The binder covers a patch of strands and neighbouring loops on a lactococcin 972 family bacteriocin from the Terrabacteria group. It is a 94-residue minibinder that meets this surface with its second and third helices.

Target: MRKIKYGVATGAMLLMTLGAASPAMAWLHPGSSTQHPSSGGTWTYGFWNAKVRSYYTVNTSHGSSVKYNGDLVRSACTASGQRSTAEKFALNTSGATDTYYYRTC

Starting binder: SLLRRFVRELRRLLAQGVPPGIAVDIQRIIQNLEVTIAELDAKLASGKSTPEEYRRAEEEMKELAAKHIMRPLAAAGAAAAEPKRRFEAILRSL

Co-folded model of the target and the binder:
Amino acid sequence: MRKIKYGVATGAMLLMTLGAASPAMAWLHPGSSTQHPSSGGTWTYGFWNAKVRSYYTVNTSHGSSVKYNGDLVRSACTASGQRSTAEKFALNTSGATDTYYYRTC
Amino acid sequence: SLLRRFVRELRRLLAQGVPPGIAVDIQRIIQNLEVTIAELDAKLASGKSTPEEYRRAEEEMKELAAKHIMRPLAAAGAAAAEPKRRFEAILRSL
């Protein structure tokens, strides 16, 4: 019988994997992520509910974009305090790519 | 609805048999389509979309899904000739 190297760490990692329930293999960048850019505001992006999405709200003129498999969707410049919306239907398939952007105008 | 009919036909295609790697991709696509249907239904019911916007989104998602299914079926050549023919028939029937 092979010795389990660092069995406690392996057990913890297996439990964490089970706790994650499904490796995020089913989605491009699954779920939403939220950041607070140095330019201010709140930027929320990711792949959920069948769309790649980039949403940005900040107290200046701004915008956001997504790129899916090389295809760019770019929001218009959006008024201070309103949420900019860039989104596109996407499938989490092998080899799919997703990139998310925000900007001030 | 178009996407509901498509999902039913995709489930039938899986039951009839496809190469295993393609089957996993089709199952993932069905999950995406079911989520899309729920989102489109909610937007329509809440007045945040029109029936025309609903239909355009269905057509767009159907075309995207069909491309991602047809590509590997075609690439598999003779090994997937029968499921490829069945899938083509599905697309004609929608």
């Amino acid at each position: 019988m092979r010795k389990i190297k660092y069995g406690v760490a392996t057990g913890a990692m297996l439990l964490m994997t089970l706790g994650a329930a499904s490796p995020a293999m089913a989605w491009l960048h699954p779920g939403s992520s939220t950041q607070h850019p140095s330019s201010g505001g709140t930027w929320t992006y990711g792949f959920w509910n069948a769309k790649v999405r980039s949403y940005y709200t900040v107290n200046t003129s701004h915008g956001s974009s997504v790129k899916y498999n090389g295809d760019l969707v770019r929001s218009a410049c959006t008024a201070s305090g309103q949420r900019s919306t860039a989104e596109k239907f996407a499938l989490n398939t092998s080899g799919a790519t997703d990139t998310y952007y925000y900007r001030t105008c | 609805s178009l996407l509901r009919r498509f999902v039913r036909e995709l489930r039938r295609l899986l039951a009839q048999g496809v190469p295993p790697g393609i089957a996993v991709d089709i199952q993932r696509i069905i999950q995406n389509l079911e989520v899309t249907i729920a989102e489109l239904d909610a937007k329509l019911a809440s007045g945040k979309s029109t029936p025309e916007e609903y239909r355009r989104a269905e057509e767009e998602m159907k075309e995207l899904a069909a491309k991602h299914i047809m590509r590997p079926l075609a690439a598999a050549g003779a090994a997937a000739a029968e499921p490829k023919r069945r899938f083509e028939a599905i697309l004609r029937s929608l």

At the start, binder helix 3 lies across target Phe89, in a strand, and Ala90, Leu91 and Thr93, in the following loop. Helix 2 reaches target Ala26, Asn49, Arg53 and Leu91. All structures and binding changes here are computed, and none is measured experimentally. Mutations always refer to the binder.

## Variant 1

Under p.Leu40Tyr/p.Leu64Glu, the interface is predicted to become weaker than in the starting design. Binder Leu40, on helix 2, only grazes target Phe89, whereas Leu64, on helix 3, rests against target Phe89, Ala90 and Leu91. The variant cannot be placed reliably. A carboxylate on this nonpolar patch is a plausible cause, though the tyrosine may contribute.

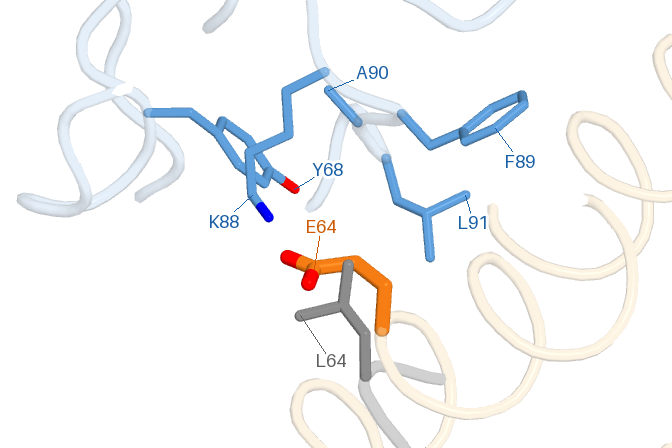
p.Leu64Glu beside target Phe89, Ala90 and Leu91, with the old side chain gray, the new one orange and target residues blue. Only one of the repeated predictions is pictured each time, with dashes for its possible hydrogen bonds; the text counts only contacts that most of the models share.

## Variant 2

The p.Asp25Glu/p.Gln31Arg variant is a stronger predicted binder than the starting design. On helix 2, binder Asp25 has no lasting contact, but Glu25, one methylene longer, hydrogen-bonds to the backbone of target Ser94. Binder position 31 stays unengaged, so the added reach is the likelier explanation. Elsewhere, binder Arg28 gains target Thr93 and binder His68 loses target Leu91. This becomes the current lead.

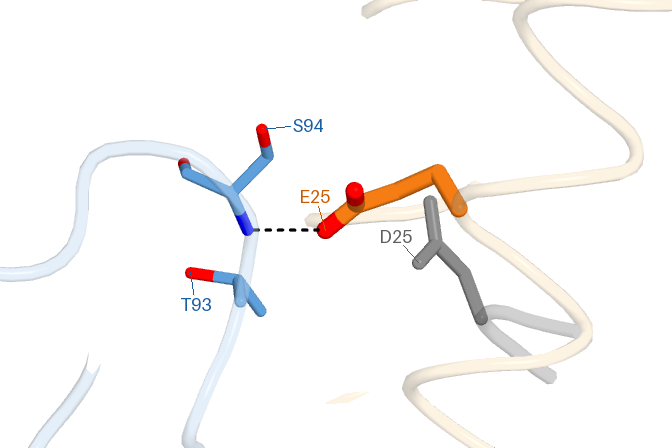
p.Asp25Glu beside target Thr93 and Ser94.

## Variant 3

p.Asn32Leu/p.Glu60Tyr vs. the current lead: predicted to be far weaker. Binder Asn32 (helix 2) sits against target Leu91 and Asn92, and binder Glu60 (helix 3) against target Phe89. No dependable complex emerges afterwards. Lost polarity beside the loop or extra bulk at the aromatic ring could be responsible.

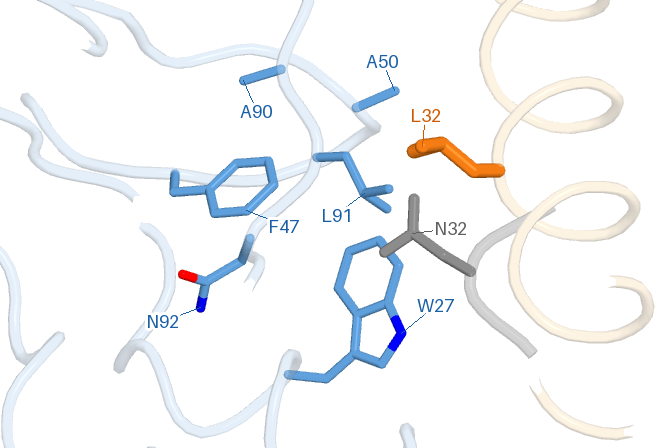
p.Asn32Leu among target Ala50, Leu91 and Asn92.

## Variant 4

Modelled with the target, p.Met61Val/p.Leu64Val is seemingly a much weaker binder than the current lead. These two helix 3 residues together cover target Ala50, Phe89, Ala90 and Leu91, and with valines the binder's placement is uncertain. Valine is short and a poorer helix former, so it probably cannot fill the same space.

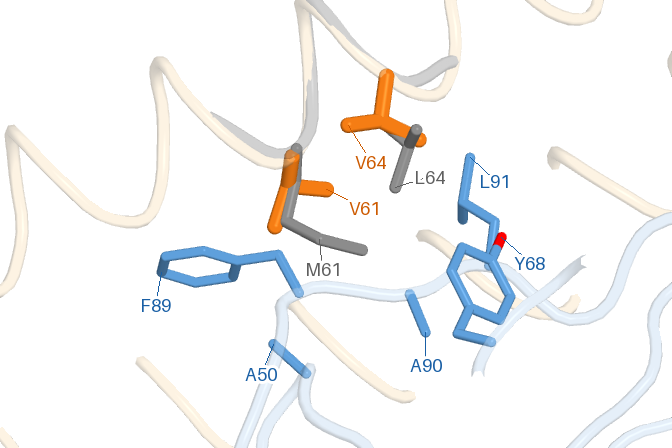
p.Met61Val/p.Leu64Val laid onto the earlier design's pose, near target Phe89, Ala90 and Leu91.

## Variant 5

If we introduce p.Ile29Val/p.Leu64Ile, we expect looser binding than with the current lead. Binder position 29, on helix 2, shifts from target Thr93 to Leu91. Binder position 64 keeps target Leu91 but trades Ala90 for Phe89. Both side chains remain hydrophobic, which suggests that shape matters too.

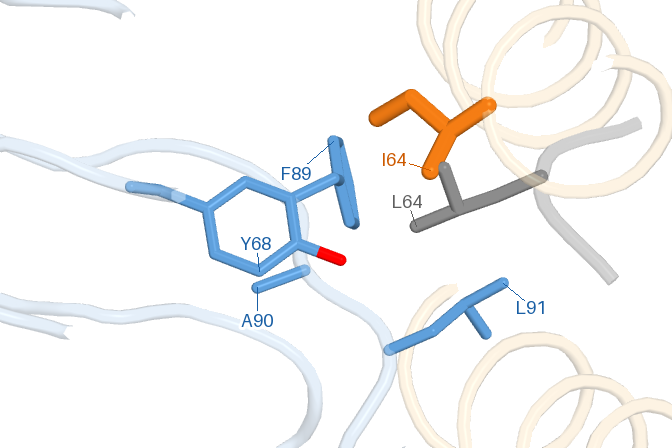
p.Leu64Ile near target Phe89, Ala90 and Leu91.

## Variant 6

Under p.Val35Ala, the modelled interface becomes weaker than the current lead's. Binder Val35, on helix 2, has no persistent partner in that design, and Ala35 merely brushes target Ala50. Binder Arg28 also loses target Thr93. The direct contacts do not explain the drop, so the effect may be indirect.

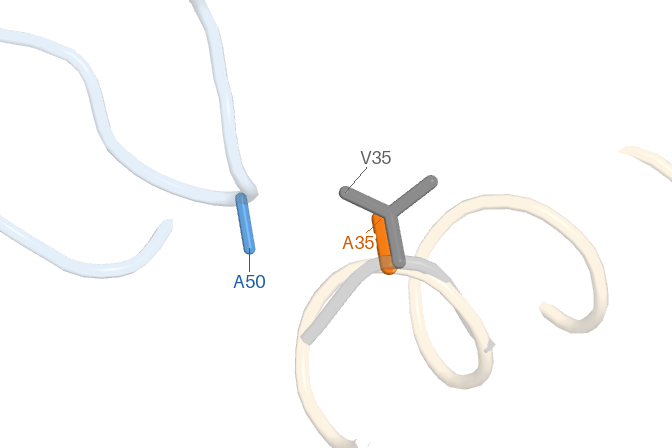
p.Val35Ala near target Ala50, with the old binder laid onto the new pose.

## Variant 7

The p.Glu25Asn/p.His68Arg variant is predicted to bind far more weakly than the current lead. Binder Glu25 bonds to target Ser94, and binder His68, on helix 3, leans on target Thr93. The variant finds no convincing position, perhaps because two holds on the same loop change at once.

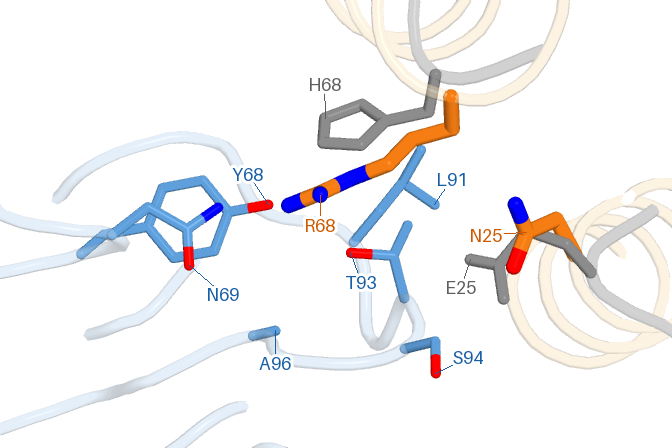
p.Glu25Asn/p.His68Arg laid onto the earlier design's pose, near target Asn69, Thr93 and Ser94.

## Variant 8

p.Asn32Asp vs. the current lead: stronger, by prediction. Binder Asn32 touches target Leu91 and Asn92; the aspartate touches target Ala50 and Leu91 and hydrogen-bonds to the Asn92 backbone. A carboxylate is a good acceptor for a loop's exposed backbone NH, which likely explains the gain at nearly unchanged size. Binder Val35 picks up target Asn49, and binder Thr36 and Leu64 pick up target Phe89, while binder Arg28 and Glu39 release target Thr93 and Asn49, respectively. The mutation is carried forward.

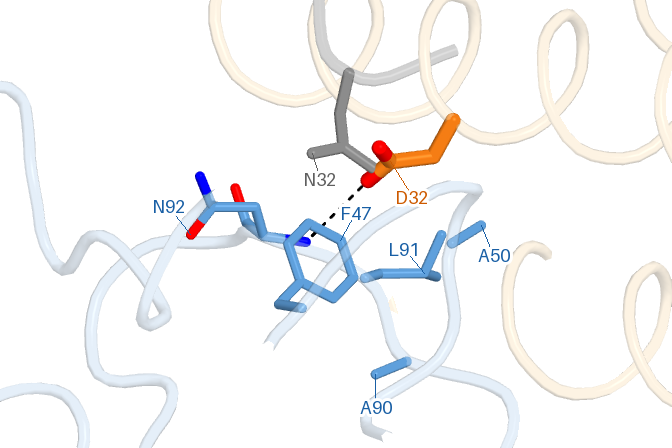
p.Asn32Asp among target Ala50, Leu91 and Asn92.

## Variant 9

Modelled in the complex, p.Gln27Glu seemingly binds no differently from the current lead. Neither side chain at this helix 2 position engages the target, which fits the unchanged result. Binder Gln27 stays.

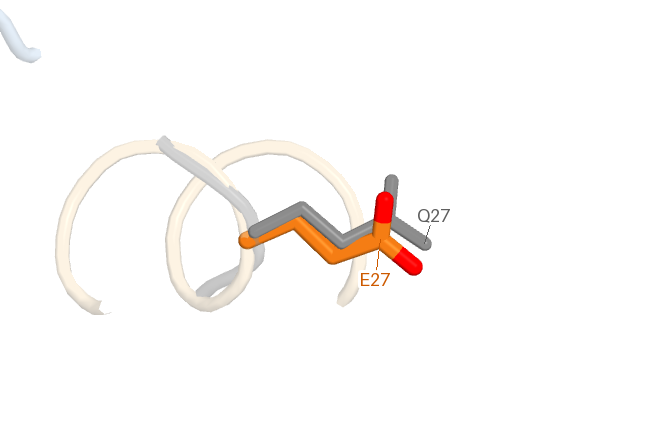
p.Gln27Glu, with no target residue close enough to draw.

## Variant 10

If we introduce p.Glu39Asp/p.Ala57Asn, we see tighter predicted binding than with the current lead. Shortening binder Glu39, on helix 2, removes its salt bridge to target Arg53. On helix 3, binder Asn57 meets target Phex89 as alanine does. These contacts do not account for the gain, but the salt bridge appears dispensable. Both mutations join the current lead.

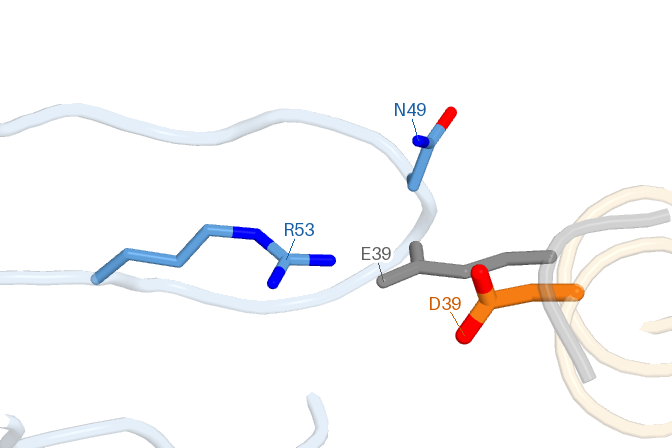
p.Glu39Asp near target Asn49 and Arg53.

## Variant 11

Under p.Arg28Ala/p.Asp39Glu, the interface is expected to become far weaker than the current lead's. Binder Arg28, on helix 2, skims target Met25, Ala26 and Asn92 through Ser94; alanine holds none of them. Binder Glu39 restores the salt bridge to target Arg53, yet binder Glu25 loses its hydrogen bonds to target Ser94. The arginine may help hold that glutamate in place.

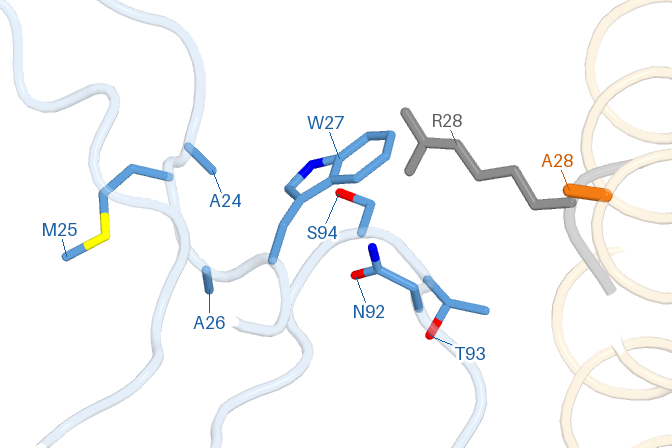
p.Arg28Ala near target Met25, Ala26 and Ser94.

## Variant 12

The p.Glu25Ser/p.Asn57Val variant is a much weaker predicted binder than the current lead. Binder Ser25 loses the bonds to target Ser94, presumably for lack of reach. Binder Val57 still meets target Phe89, but binder Glu60 and Leu64 leave that ring, and binder His68 leaves target Leu91. Either mutation could drive the loss.

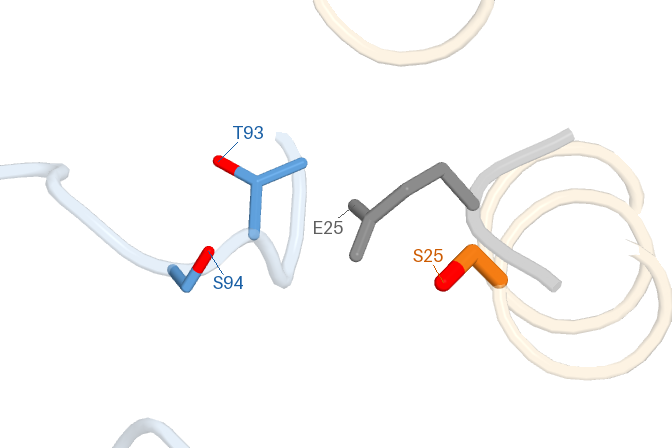
p.Glu25Ser beside target Thr93 and Ser94.

## Variant 13

p.Glu53Thr vs. the current lead: computed to be about equivalent. This helix 3 position has no stable target contact before or after, so its charge seems to matter little. Binder Glu53 stays.

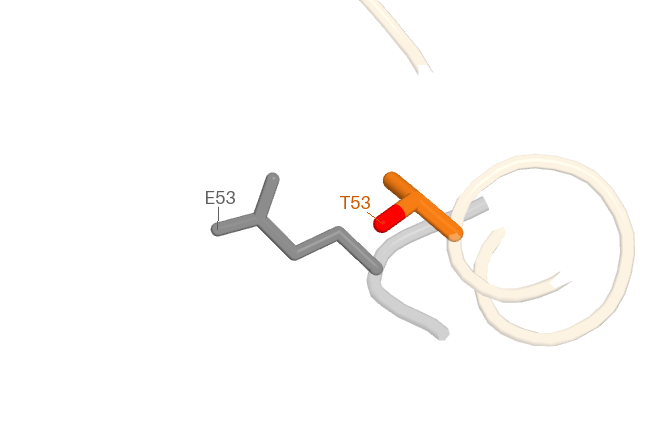
p.Glu53Thr, with no target residue near enough to show.

## Variant 14

Modelled with the target, p.Glu25Asp/p.Arg28Ile is seemingly a weaker binder than the current lead. Binder Asp25 touches target Thr93 instead of bonding to Ser94. Binder Ile28 replaces arginine's glancing contacts with packing against target Asn92 and Thr93. The new packing apparently does not repay the lost hydrogen bonds.

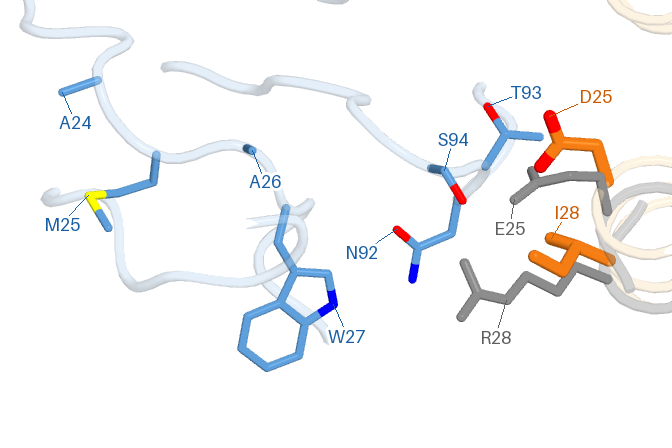
p.Glu25Asp/p.Arg28Ile near target Asn92, Thr93 and Ser94.

## Variant 15

If we introduce p.Asn57Trp, we expect far looser binding than with the current lead. Tryptophan keeps the contact with target Phe89, but binder Glu60 and Leu64 lose theirs, and binder His68 loses target Leu91. The large indole may displace helix 3. The same losses accompany valine in variant 12, so shape or polarity may count alongside size.

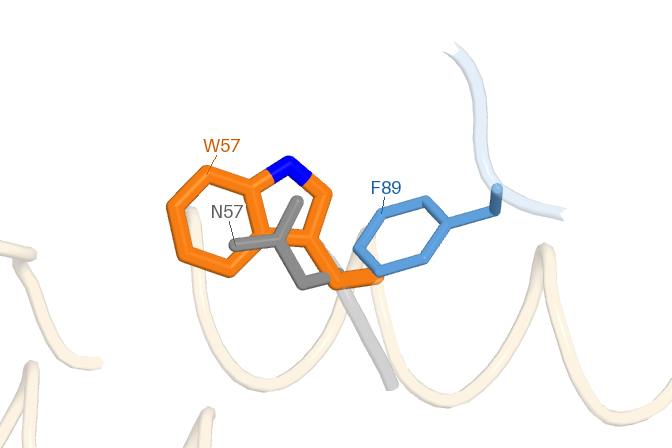
p.Asn57Trp beside target Phe89.

## Variant 16

Under p.Asp32Ile/p.His68Gln, the predicted interface becomes much weaker than the current lead's. In that design, binder Asp32 bonds to the target Asn92 backbone, while binder His68 bonds to target Asn69 and lies against Leu91 and Thr93. The variant has no trustworthy bound arrangement. Isoleucine's side chain cannot hydrogen-bond and glutamine lacks the ring, so both may contribute.

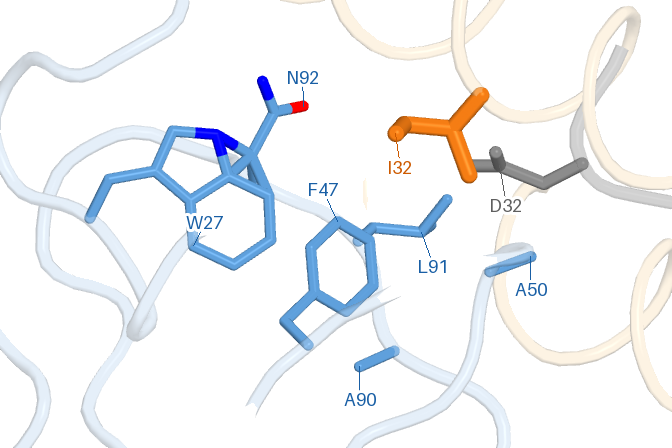
p.Asp32Ile among target Ala50, Leu91 and Asn92.

## Variant 17

The p.Arg28Ser/p.Thr36Asp variant is computed to be a far weaker binder than the current lead. Serine lacks the reach of binder Arg28, and aspartate adds charge where binder Thr36, on helix 2, meets target Phe89. Either could be costly, but the complex is too uncertain to assign new contacts.

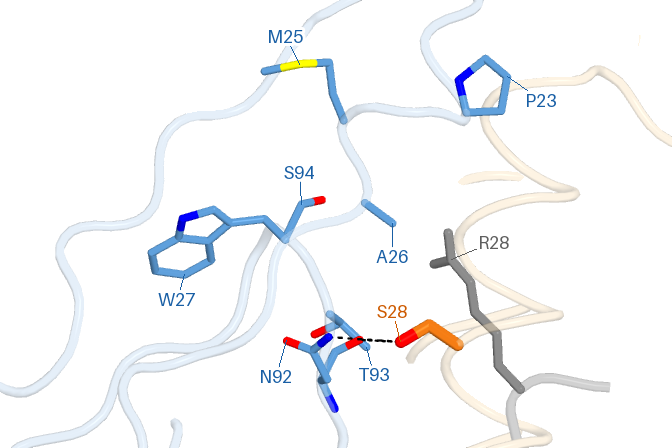
p.Arg28Ser near target Met25, Ala26 and Asn92.

## What the predictions favor

The best design overall is variant 10, carrying p.Asp25Glu/p.Gln31Arg/p.Asn32Asp/p.Glu39Asp/p.Ala57Asn. It is predicted to bind far better than the start, with a confidently modelled interface.

Final binder: SLLRRFVRELRRLLAQGVPPGIAVEIQRIIRDLEVTIADLDAKLASGKSTPEEYRRNEEEMKELAAKHIMRPLAAAGAAAAEPKRRFEAILRSL

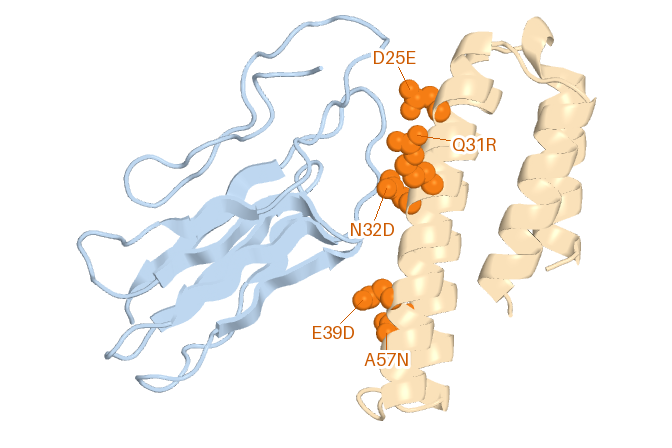
The final complex, with the target pale blue, the binder pale orange and side chains that differ from the start as orange spheres.

The predictions favor a hydrophobic centre with polar anchors along the target loop. Binder Met61 and Leu64 cover target Phe89 and Leu91, flanked by binder Ile29, Thr36 and Glu60, while binder Val35 meets target Asn49. The anchors are a long acidic side chain at binder position 25 for target Ser94, a short one at 32 for the target Asn92 backbone, and histidine at 68 for target Asn69. Arginine at binder position 28 and a compact residue such as asparagine at 57 also look worth keeping, though much of this evidence comes from paired mutations.

The predictions disfavor charge or beta-branching in the binder's hydrophobic centre, shorter residues at 25, 28 or 35, aliphatic residues at 32, and tryptophan at 57. Binder positions 27 and 53 tolerate the changes tried, and a salt bridge to target Arg53 appears unnecessary.